The target is a peptidylprolyl isomerase from Chryseobacterium, or possibly one domain of it. The site spans two helical stretches, the loops that follow them and nearby strands, mixing charged side chains with exposed backbone.

Target sequence: MKKLFLVLSLFAVSFAMAQNVTKVEIQNPAMDVATPIAKDKIELYNQSFSKFVSALKASDKNAVSGLISEKVKNLVNEKMIQTLSGGISFDRKTEVYLSGYQKLIDNQTYPAIQYKYEDDKQNPPRDLITVIFENDGKILGVKPDYSK

Starting antibody Fv: VH: QVQLQQSDAELVKPGASVKISCKASGYTSDDELIHWVKQKPEQGLEWIGYIILANGNTKYNEKFKGKATLTADKSSSTAYMQLNSLTSEDSAVYFCKMGDDFYWGQGTTLTVSS VL: DIVMTQSQKFMSTSLGNRVSVTCKASQNAGRQLAWFQQKPGQSPKTLIYSIRYRHSGVPDRFTGSGSGTDFTLTINNVQSEDLAEYFCQQRSWFPVTFGGGTKLEIK

The predicted pose of the binder on its target:
Amino acid sequence: MKKLFLVLSLFAVSFAMAQNVTKVEIQNPAMDVATPIAKDKIELYNQSFSKFVSALKASDKNAVSGLISEKVKNLVNEKMIQTLSGGISFDRKTEVYLSGYQKLIDNQTYPAIQYKYEDDKQNPPRDLITVIFENDGKILGVKPDYSK
Amino acid sequence: QVQLQQSDAELVKPGASVKISCKASGYTSDDELIHWVKQKPEQGLEWIGYIILANGNTKYNEKFKGKATLTADKSSSTAYMQLNSLTSEDSAVYFCKMGDDFYWGQGTTLTVSS
Amino acid sequence: DIVMTQSQKFMSTSLGNRVSVTCKASQNAGRQLAWFQQKPGQSPKTLIYSIRYRHSGVPDRFTGSGSGTDFTLTINNVQSEDLAEYFCQQRSWFPVTFGGGTKLEIK
């Protein structure tokens, strides 16, 4: 088994570089779904993601940066925006598929939501978007994930 | 339903300016992009840029910087495109569109003729 | 800029046949890939969005497929009202770019 440090490093890089699928293996986050996220927090996080998608549609780097956690704000650039824009279908409505909590390499636990597209009738869904949030709704990571 | 109503056809002389309007109704979000597109029969479709009704933010195709100026009046739900220093190359049908790819205006024909 | 190429400028077919309109991107065009139908004298109308999803009211005989750089609009059981020009668009990367169009004639 590869060392945990290497796997976590690749996961963090993959999260920031989410759309470079041919060069980096993208892993689904292992969420703890047993502890529910409060309804008012889900609404806060859904609003943050909706604004993030709108900022991507416009290729608005400043708007994206304003929605991103200070911990990862240095990763916001034109290439990151274009990479994520290529991996998210802007024209399709999303809905919450799974929600829960994700432990990251800093040993902190963060709220996480997996979104599916509303028009995706497969189970499990063909395409997912996993978003990790700060408790205040700032975005720590966005990971589009496609089934084979 | 979202509807986009564009201003009437224009016949103008070279060197003039024209301002084409696009009035939006039936939308639920004013932070959507209103795109402008030029269509010539022999050259197909070209994207000019977008504007957002909510805040007036724009992005332009480099090819149209200096030619086109996009503005918006949120209170009337109207986007505008001004075309400057007109030449025969500007003769085309101009469309606005909203809701990503779903809603197109009826088009505004611009004829630049001496 | 991502160049979208529709190599077939004109296609002719008969009622009931199946036709495929192709669109090739100069580099990965992402997921904001749409197909439009434009009849003479009319505005474009959206057929397919996000590569393969039909817009409301579009008949099932229109399907979209592809990924990366290669995309196809397929029209099954061609009807007389399908006489139109068809073009693709990518909106994943700015500037937004369109294919040159494919005119379908029905004999």

All structures and binding effects described here come from computation, not measurement. Antibody residues carry H: for the heavy chain or L: for the light, and target residues have no prefix. Numbering runs sequentially along each chain. Each step mutates the parent, the best design so far.

## Step 1

What does mutating L:glycine 30 to isoleucine in CDR-L1 do?

It is expected to reduce affinity. L:Gly30 grazes Gly86, where a branched side chain may not fit, though the variant cannot be placed reliably.

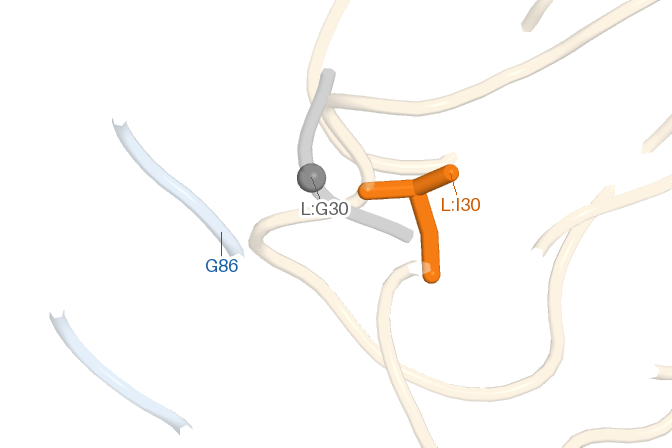
L:glycine 30 to isoleucine, overlaid on the parent's pose near Gly86, with the old residue gray, the new orange and the target blue. These views use one predicted model apiece and draw its polar contacts as dashes; the discussion ignores those that don't recur across predictions.

## Step 2

What about H:aspartate 101 to glutamate in CDR-H3, with L:arginine 31 to glycine in CDR-L1?

A weaker binder is expected, its pose uncertain. Glutamate keeps the negative charge that sat near Asp91. Glycine removes a side chain that salt-bridges Asp127 and hydrogen-bonds to Tyr146, a plausible cost.

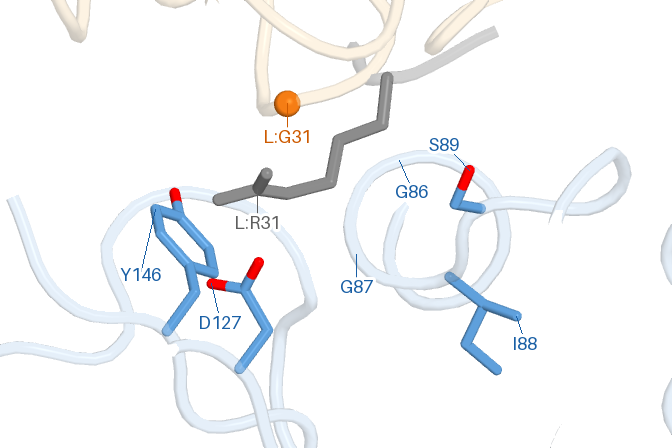
L:arginine 31 to glycine, with Gly86, Asp127 and Tyr146.

## Step 3

How do H:phenylalanine 102 to isoleucine in CDR-H3 and L:tyrosine 49 to alanine in the framework fare?

Together they are expected to reduce affinity. Both original rings rest against Asp91, and L:Tyr49 also meets Arg92. Smaller side chains may leave this loop uncovered, but the new contacts are unresolved.

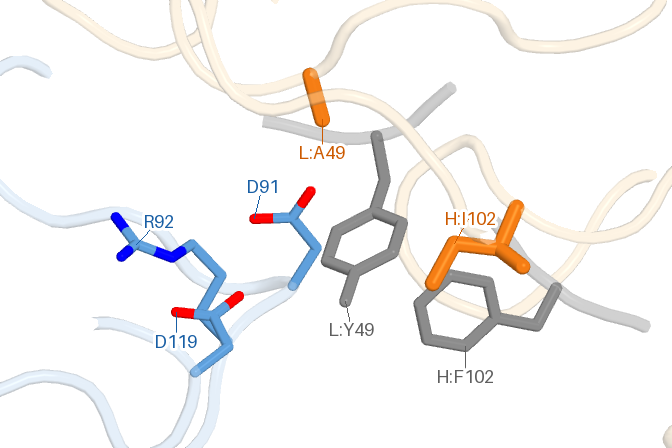
L:tyrosine 49 to alanine and H:phenylalanine 102 to isoleucine, beside Asp91 and Arg92.

## Step 4

What follows from H:isoleucine 52 to phenylalanine in CDR-H2?

The variant is expected to be a weaker binder. H:Ile52 only brushes Ala58, and without a dependable new pose the contacts offer no explanation.

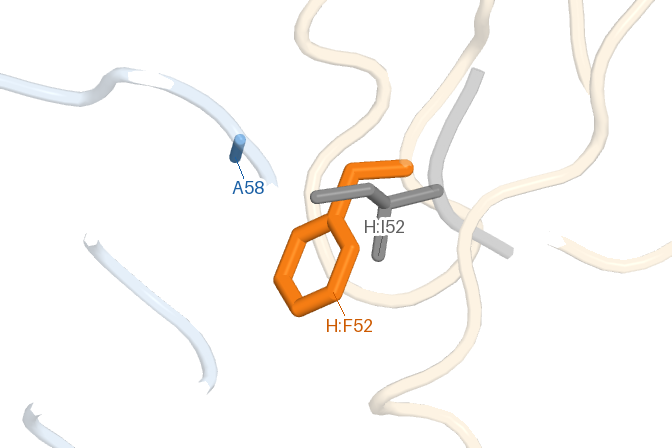
H:isoleucine 52 to phenylalanine near Ala58, overlaid on the parent's pose.

## Step 5

What if H:tyrosine 50 goes to serine in CDR-H2 and L:phenylalanine 94 to lysine in CDR-L3?

Affinity is expected to fall. H:Tyr50 hydrogen-bonds to the Ala58 backbone, while L:Phe94 covers Lys57, Ala58 and Ser59. No clear pose emerges, but losing both rings and adding positive charge near Lys57 could each hurt.

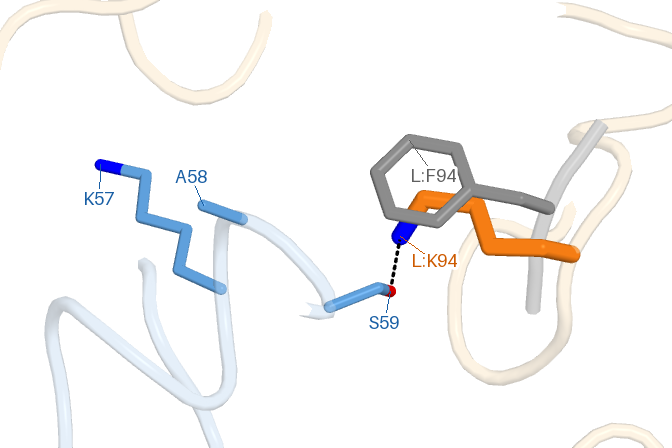
L:phenylalanine 94 to lysine, with Lys57, Ala58 and Ser59.

## Step 6

And H:lysine 59 to serine in CDR-H2, with L:tyrosine 53 to methionine in CDR-L2?

This pair is expected to reduce affinity. H:Lys59 scarcely reaches the target, whereas L:Tyr53 lies against Asp119 and hydrogen-bonds to Arg92. Methionine probably replaces that bond poorly, although its placement is unknown.

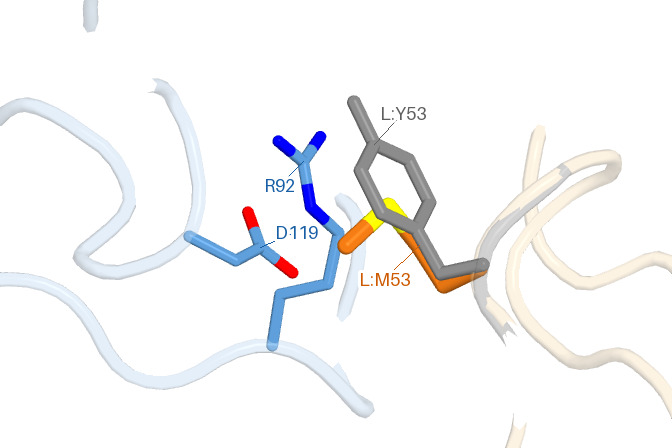
L:tyrosine 53 to methionine, overlaid on the parent's pose by Arg92 and Asp119.

## Step 7

What comes of H:phenylalanine 102 to histidine with L:arginine 31 to tryptophan?

This design is expected to be a stronger binder and replaces the starting design as parent. H:His102 hydrogen-bonds to Asp91, where phenylalanine merely packed. L:Trp31 gives up the Asp127 salt bridge, keeps the bonds to Tyr146 and the Gly86 backbone, and spreads onto Ile88 and Ser89.

Elsewhere, L:Ser50 gains a hydrogen bond to Ser89, and L:Arg52 nears the like-charged Arg92. A polar partner for Asp91 and broader packing may both help, but neither mutation is tested alone.

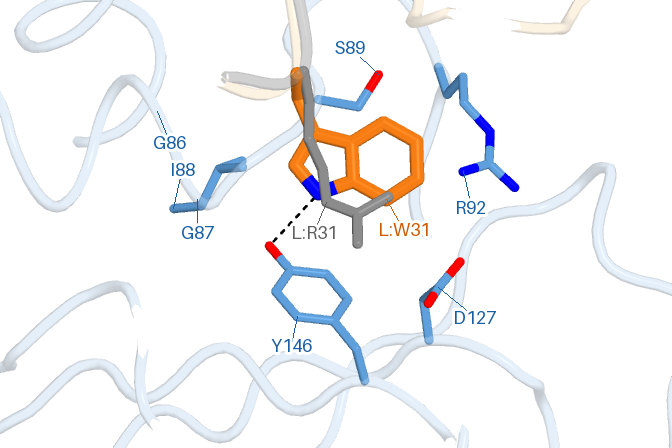
L:arginine 31 to tryptophan, with Gly86 through Ser89, Asp127 and Tyr146.

## Step 8

How about L:glycine 30 to serine, plus L:serine 92 to aspartate in CDR-L3?

A much weaker binder is expected. Both original residues skim Gly86, and L:Ser92 also Ser85. Crowding or an unpartnered charge at this helix end might be responsible, but no trustworthy pose confirms either.

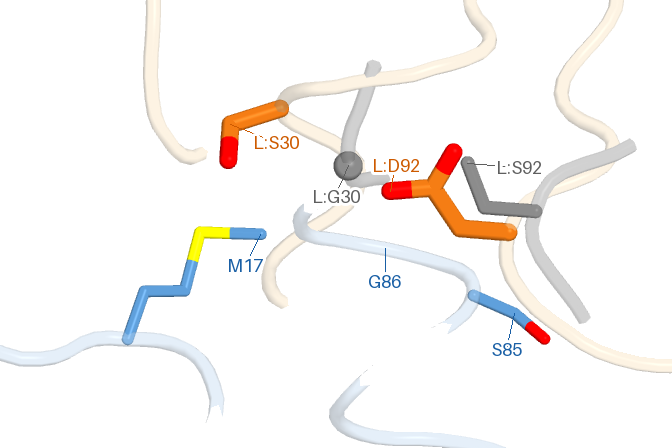
L:serine 92 to aspartate and L:glycine 30 to serine, overlaid on the parent's pose near Ser85 and Gly86.

## Step 9

What happens with L:tryptophan 31 to isoleucine and L:phenylalanine 94 to glutamine?

They are expected to reduce affinity sharply. L:Trp31 covers Gly87 through Ser89 and bonds to Tyr146, while L:Phe94 covers Ala58 and Ser59. The replacements, whose positions are uncertain, probably cannot match those flat surfaces.

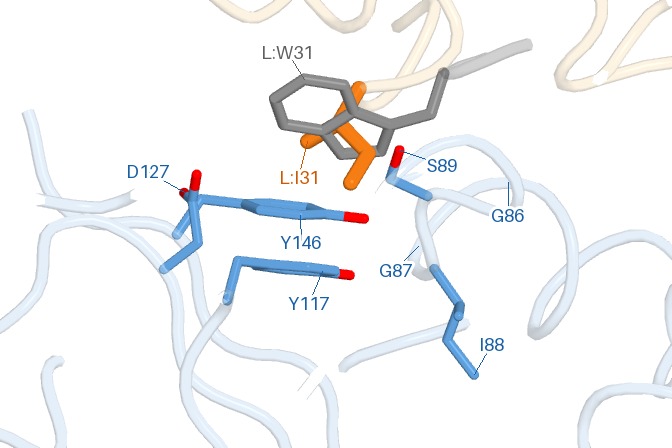
L:tryptophan 31 to isoleucine, with Gly86 through Ser89 and Tyr146.

## Step 10

Where do H:lysine 59 to threonine and L:tyrosine 49 to histidine lead?

The result is expected to be a far weaker binder. In the parent, H:Lys59 leans on Ser59 and L:Tyr49 on Asp91. Shorter side chains may fail to reach, though the new arrangement is unclear.

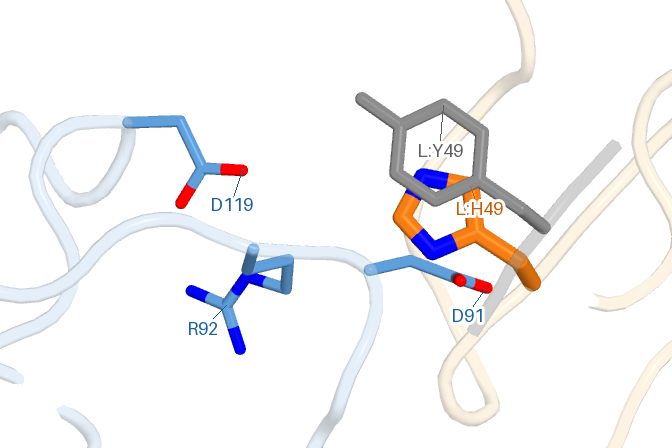
L:tyrosine 49 to histidine, beside Asp91, Arg92 and Asp119.

## Step 11

What is the effect of H:leucine 33 to tyrosine in CDR-H1?

A large loss of affinity is expected. H:Leu33 sits against Lys57 and Ala58. The variant has no reliable pose, and tyrosine may simply be too bulky beside this helix.

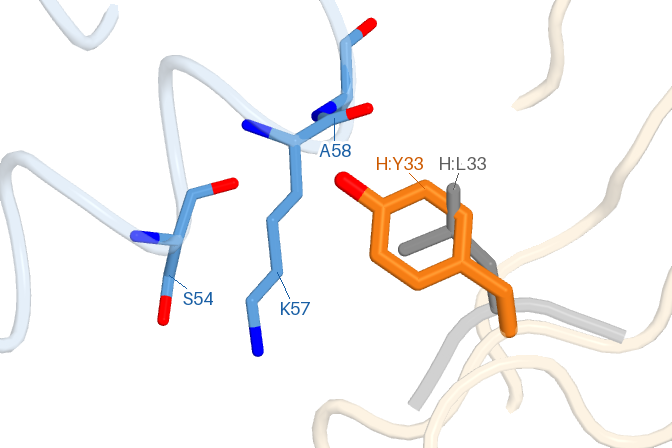
H:leucine 33 to tyrosine, overlaid on the parent's pose by Ser54, Lys57 and Ala58.

## Step 12

What if L:glycine 30 to serine comes with L:arginine 52 to lysine in CDR-L2?

The combination is expected to reduce affinity greatly. L:Arg52 salt-bridges Asp127 close to Arg126, and lysine keeps the charge with less reach. The new contacts are unknown, and losing the glycine beside Gly86 could matter as much.

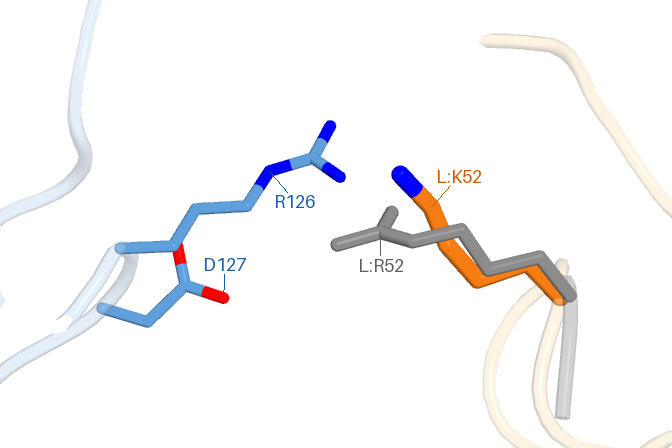
L:arginine 52 to lysine, overlaid on the parent's pose near Arg126 and Asp127.

## Step 13

How does H:isoleucine 52 to leucine fare alongside H:aspartate 100 to asparagine in CDR-H3?

This is expected to be a much weaker binder. H:Ile52 hardly meets Ala58, but H:Asp100 salt-bridges Lys57. Neutralizing it may cost more than easing repulsion from Asp91 gains, though the variant's geometry is unsettled.

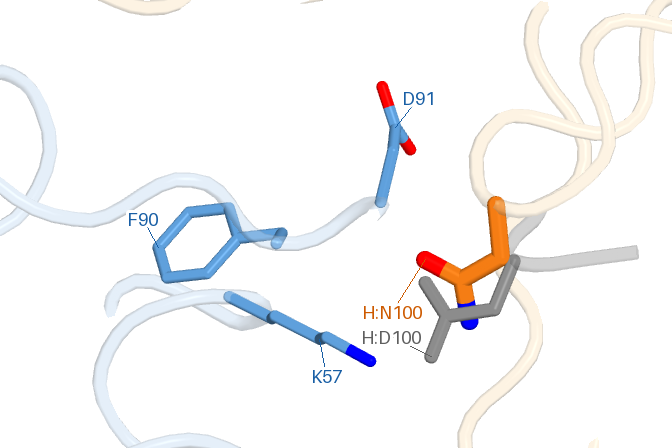
H:aspartate 100 to asparagine, with Lys57, Phe90 and Asp91.

## Step 14

What does H:asparagine 57 to arginine in CDR-H2 do?

It is expected to enhance affinity and is carried forward. Asparagine only just reaches Asp60, whereas the longer, positive arginine lies against it and forms a salt bridge. That likely outweighs the accompanying loss of the hydrogen bond from L:Trp31 to Tyr146.

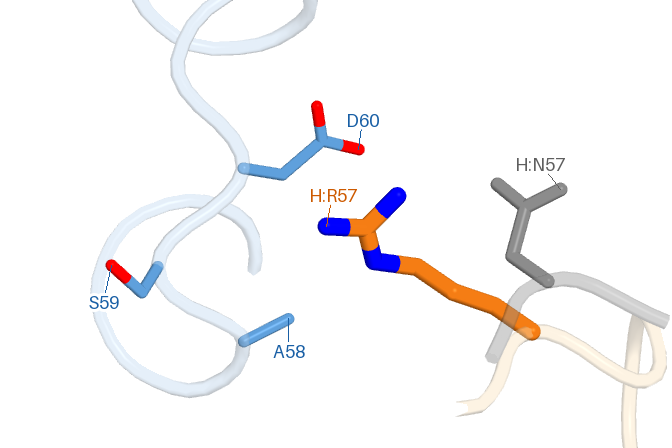
H:asparagine 57 to arginine, with Ala58, Ser59 and Asp60.

## Step 15

And H:aspartate 100 to tyrosine?

Affinity is expected to drop steeply. Tyrosine cannot be placed with confidence, but like asparagine it lacks the charge to pair with Lys57, suggesting that this salt bridge matters.

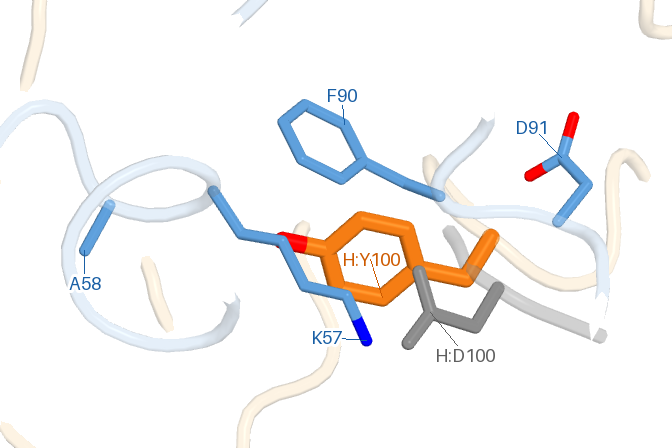
H:aspartate 100 to tyrosine, near Lys57 and Asp91.

## Step 16

What about L:serine 92 to valine with L:phenylalanine 94 to tyrosine?

The design is expected to be a much stronger binder and becomes the parent. L:Val92 settles against Ser85, which serine only grazed. L:Tyr94 retains the ring's contact with Ala58 and Ser59 and adds a hydrogen bond to the Lys57 backbone.

Nearby, L:Gln27 gains a hydrogen bond to Gln82, L:Arg91 meets Phe90 and L:Trp93 meets Glu78, while L:Gln32 loses its bond to the Phe90 backbone. CDR-L3 seems to fit more snugly, though the two mutations' shares cannot be separated.

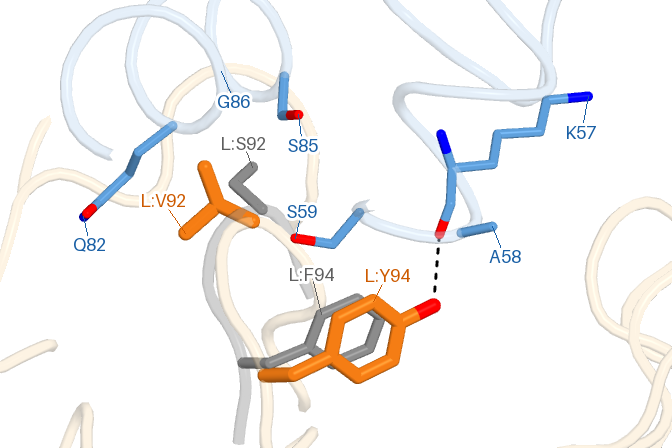
L:phenylalanine 94 to tyrosine and L:serine 92 to valine, with Lys57 through Ser59, Gln82 and Ser85.

## Step 17

What follows from H:tyrosine 50 to phenylalanine and L:tyrosine 53 to arginine?

They are expected to reduce affinity substantially. H:Phe50 still touches Ala58 but cannot bond to its backbone. L:Arg53 gains a salt bridge to Asp119, yet trades a hydrogen bond with Arg92 for a meeting of like charges. L:Tyr94 also leaves Ala58. These costs apparently outweigh the gains, which include hydrogen bonds from H:Arg57 to the Ala58 backbone and L:Ser50 to Asp91.

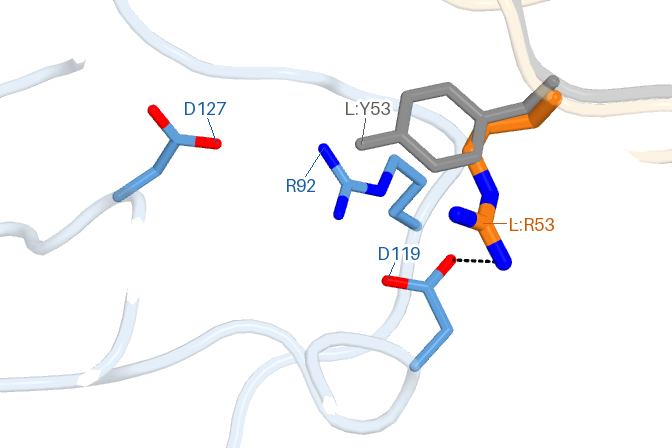
L:tyrosine 53 to arginine, with Arg92, Asp119 and Asp127.

## What the target wants

The best design comes from step 16 and is expected to be a far stronger binder than the start. It carries H:Arg57, H:His102, L:Trp31, L:Val92 and L:Tyr94. Its interface is confidently modelled, with L:Trp31 again hydrogen-bonded to Tyr146.

Final sequence: VH: QVQLQQSDAELVKPGASVKISCKASGYTSDDELIHWVKQKPEQGLEWIGYIILANGRTKYNEKFKGKATLTADKSSSTAYMQLNSLTSEDSAVYFCKMGDDHYWGQGTTLTVSS VL: DIVMTQSQKFMSTSLGNRVSVTCKASQNAGWQLAWFQQKPGQSPKTLIYSIRYRHSGVPDRFTGSGSGTDFTLTINNVQSEDLAEYFCQQRVWYPVTFGGGTKLEIK

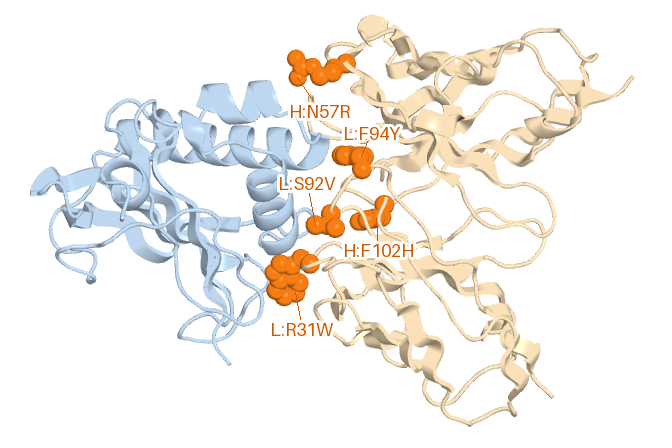
The final complex, with the target pale blue, the binder pale orange and side chains that differ from the start as orange spheres.

The predictions favor complementary charges: H:Arg57 for Asp60, H:Asp100 for Lys57, L:Arg91 for Asp91 and L:Arg52 for Asp127. Only the first two are supported by single mutations.

They also favor rings that both pack and hydrogen-bond: L:Trp31 at Tyr146, H:His102 at Asp91, L:Tyr53 at Arg92, and H:Tyr50 and L:Tyr94 along the backbone of Lys57 and Ala58. Aliphatic H:Leu33 and L:Val92 suit the helical surfaces, while L:Tyr49 covers Asp91.

The predictions argue against replacing L:Gly30 or H:Ile52, enlarging H:Leu33, neutralizing H:Asp100, stripping away interface rings or putting arginine at L:53 beside Arg92. Much of this evidence comes from paired mutations, so the preferences of individual positions remain tentative.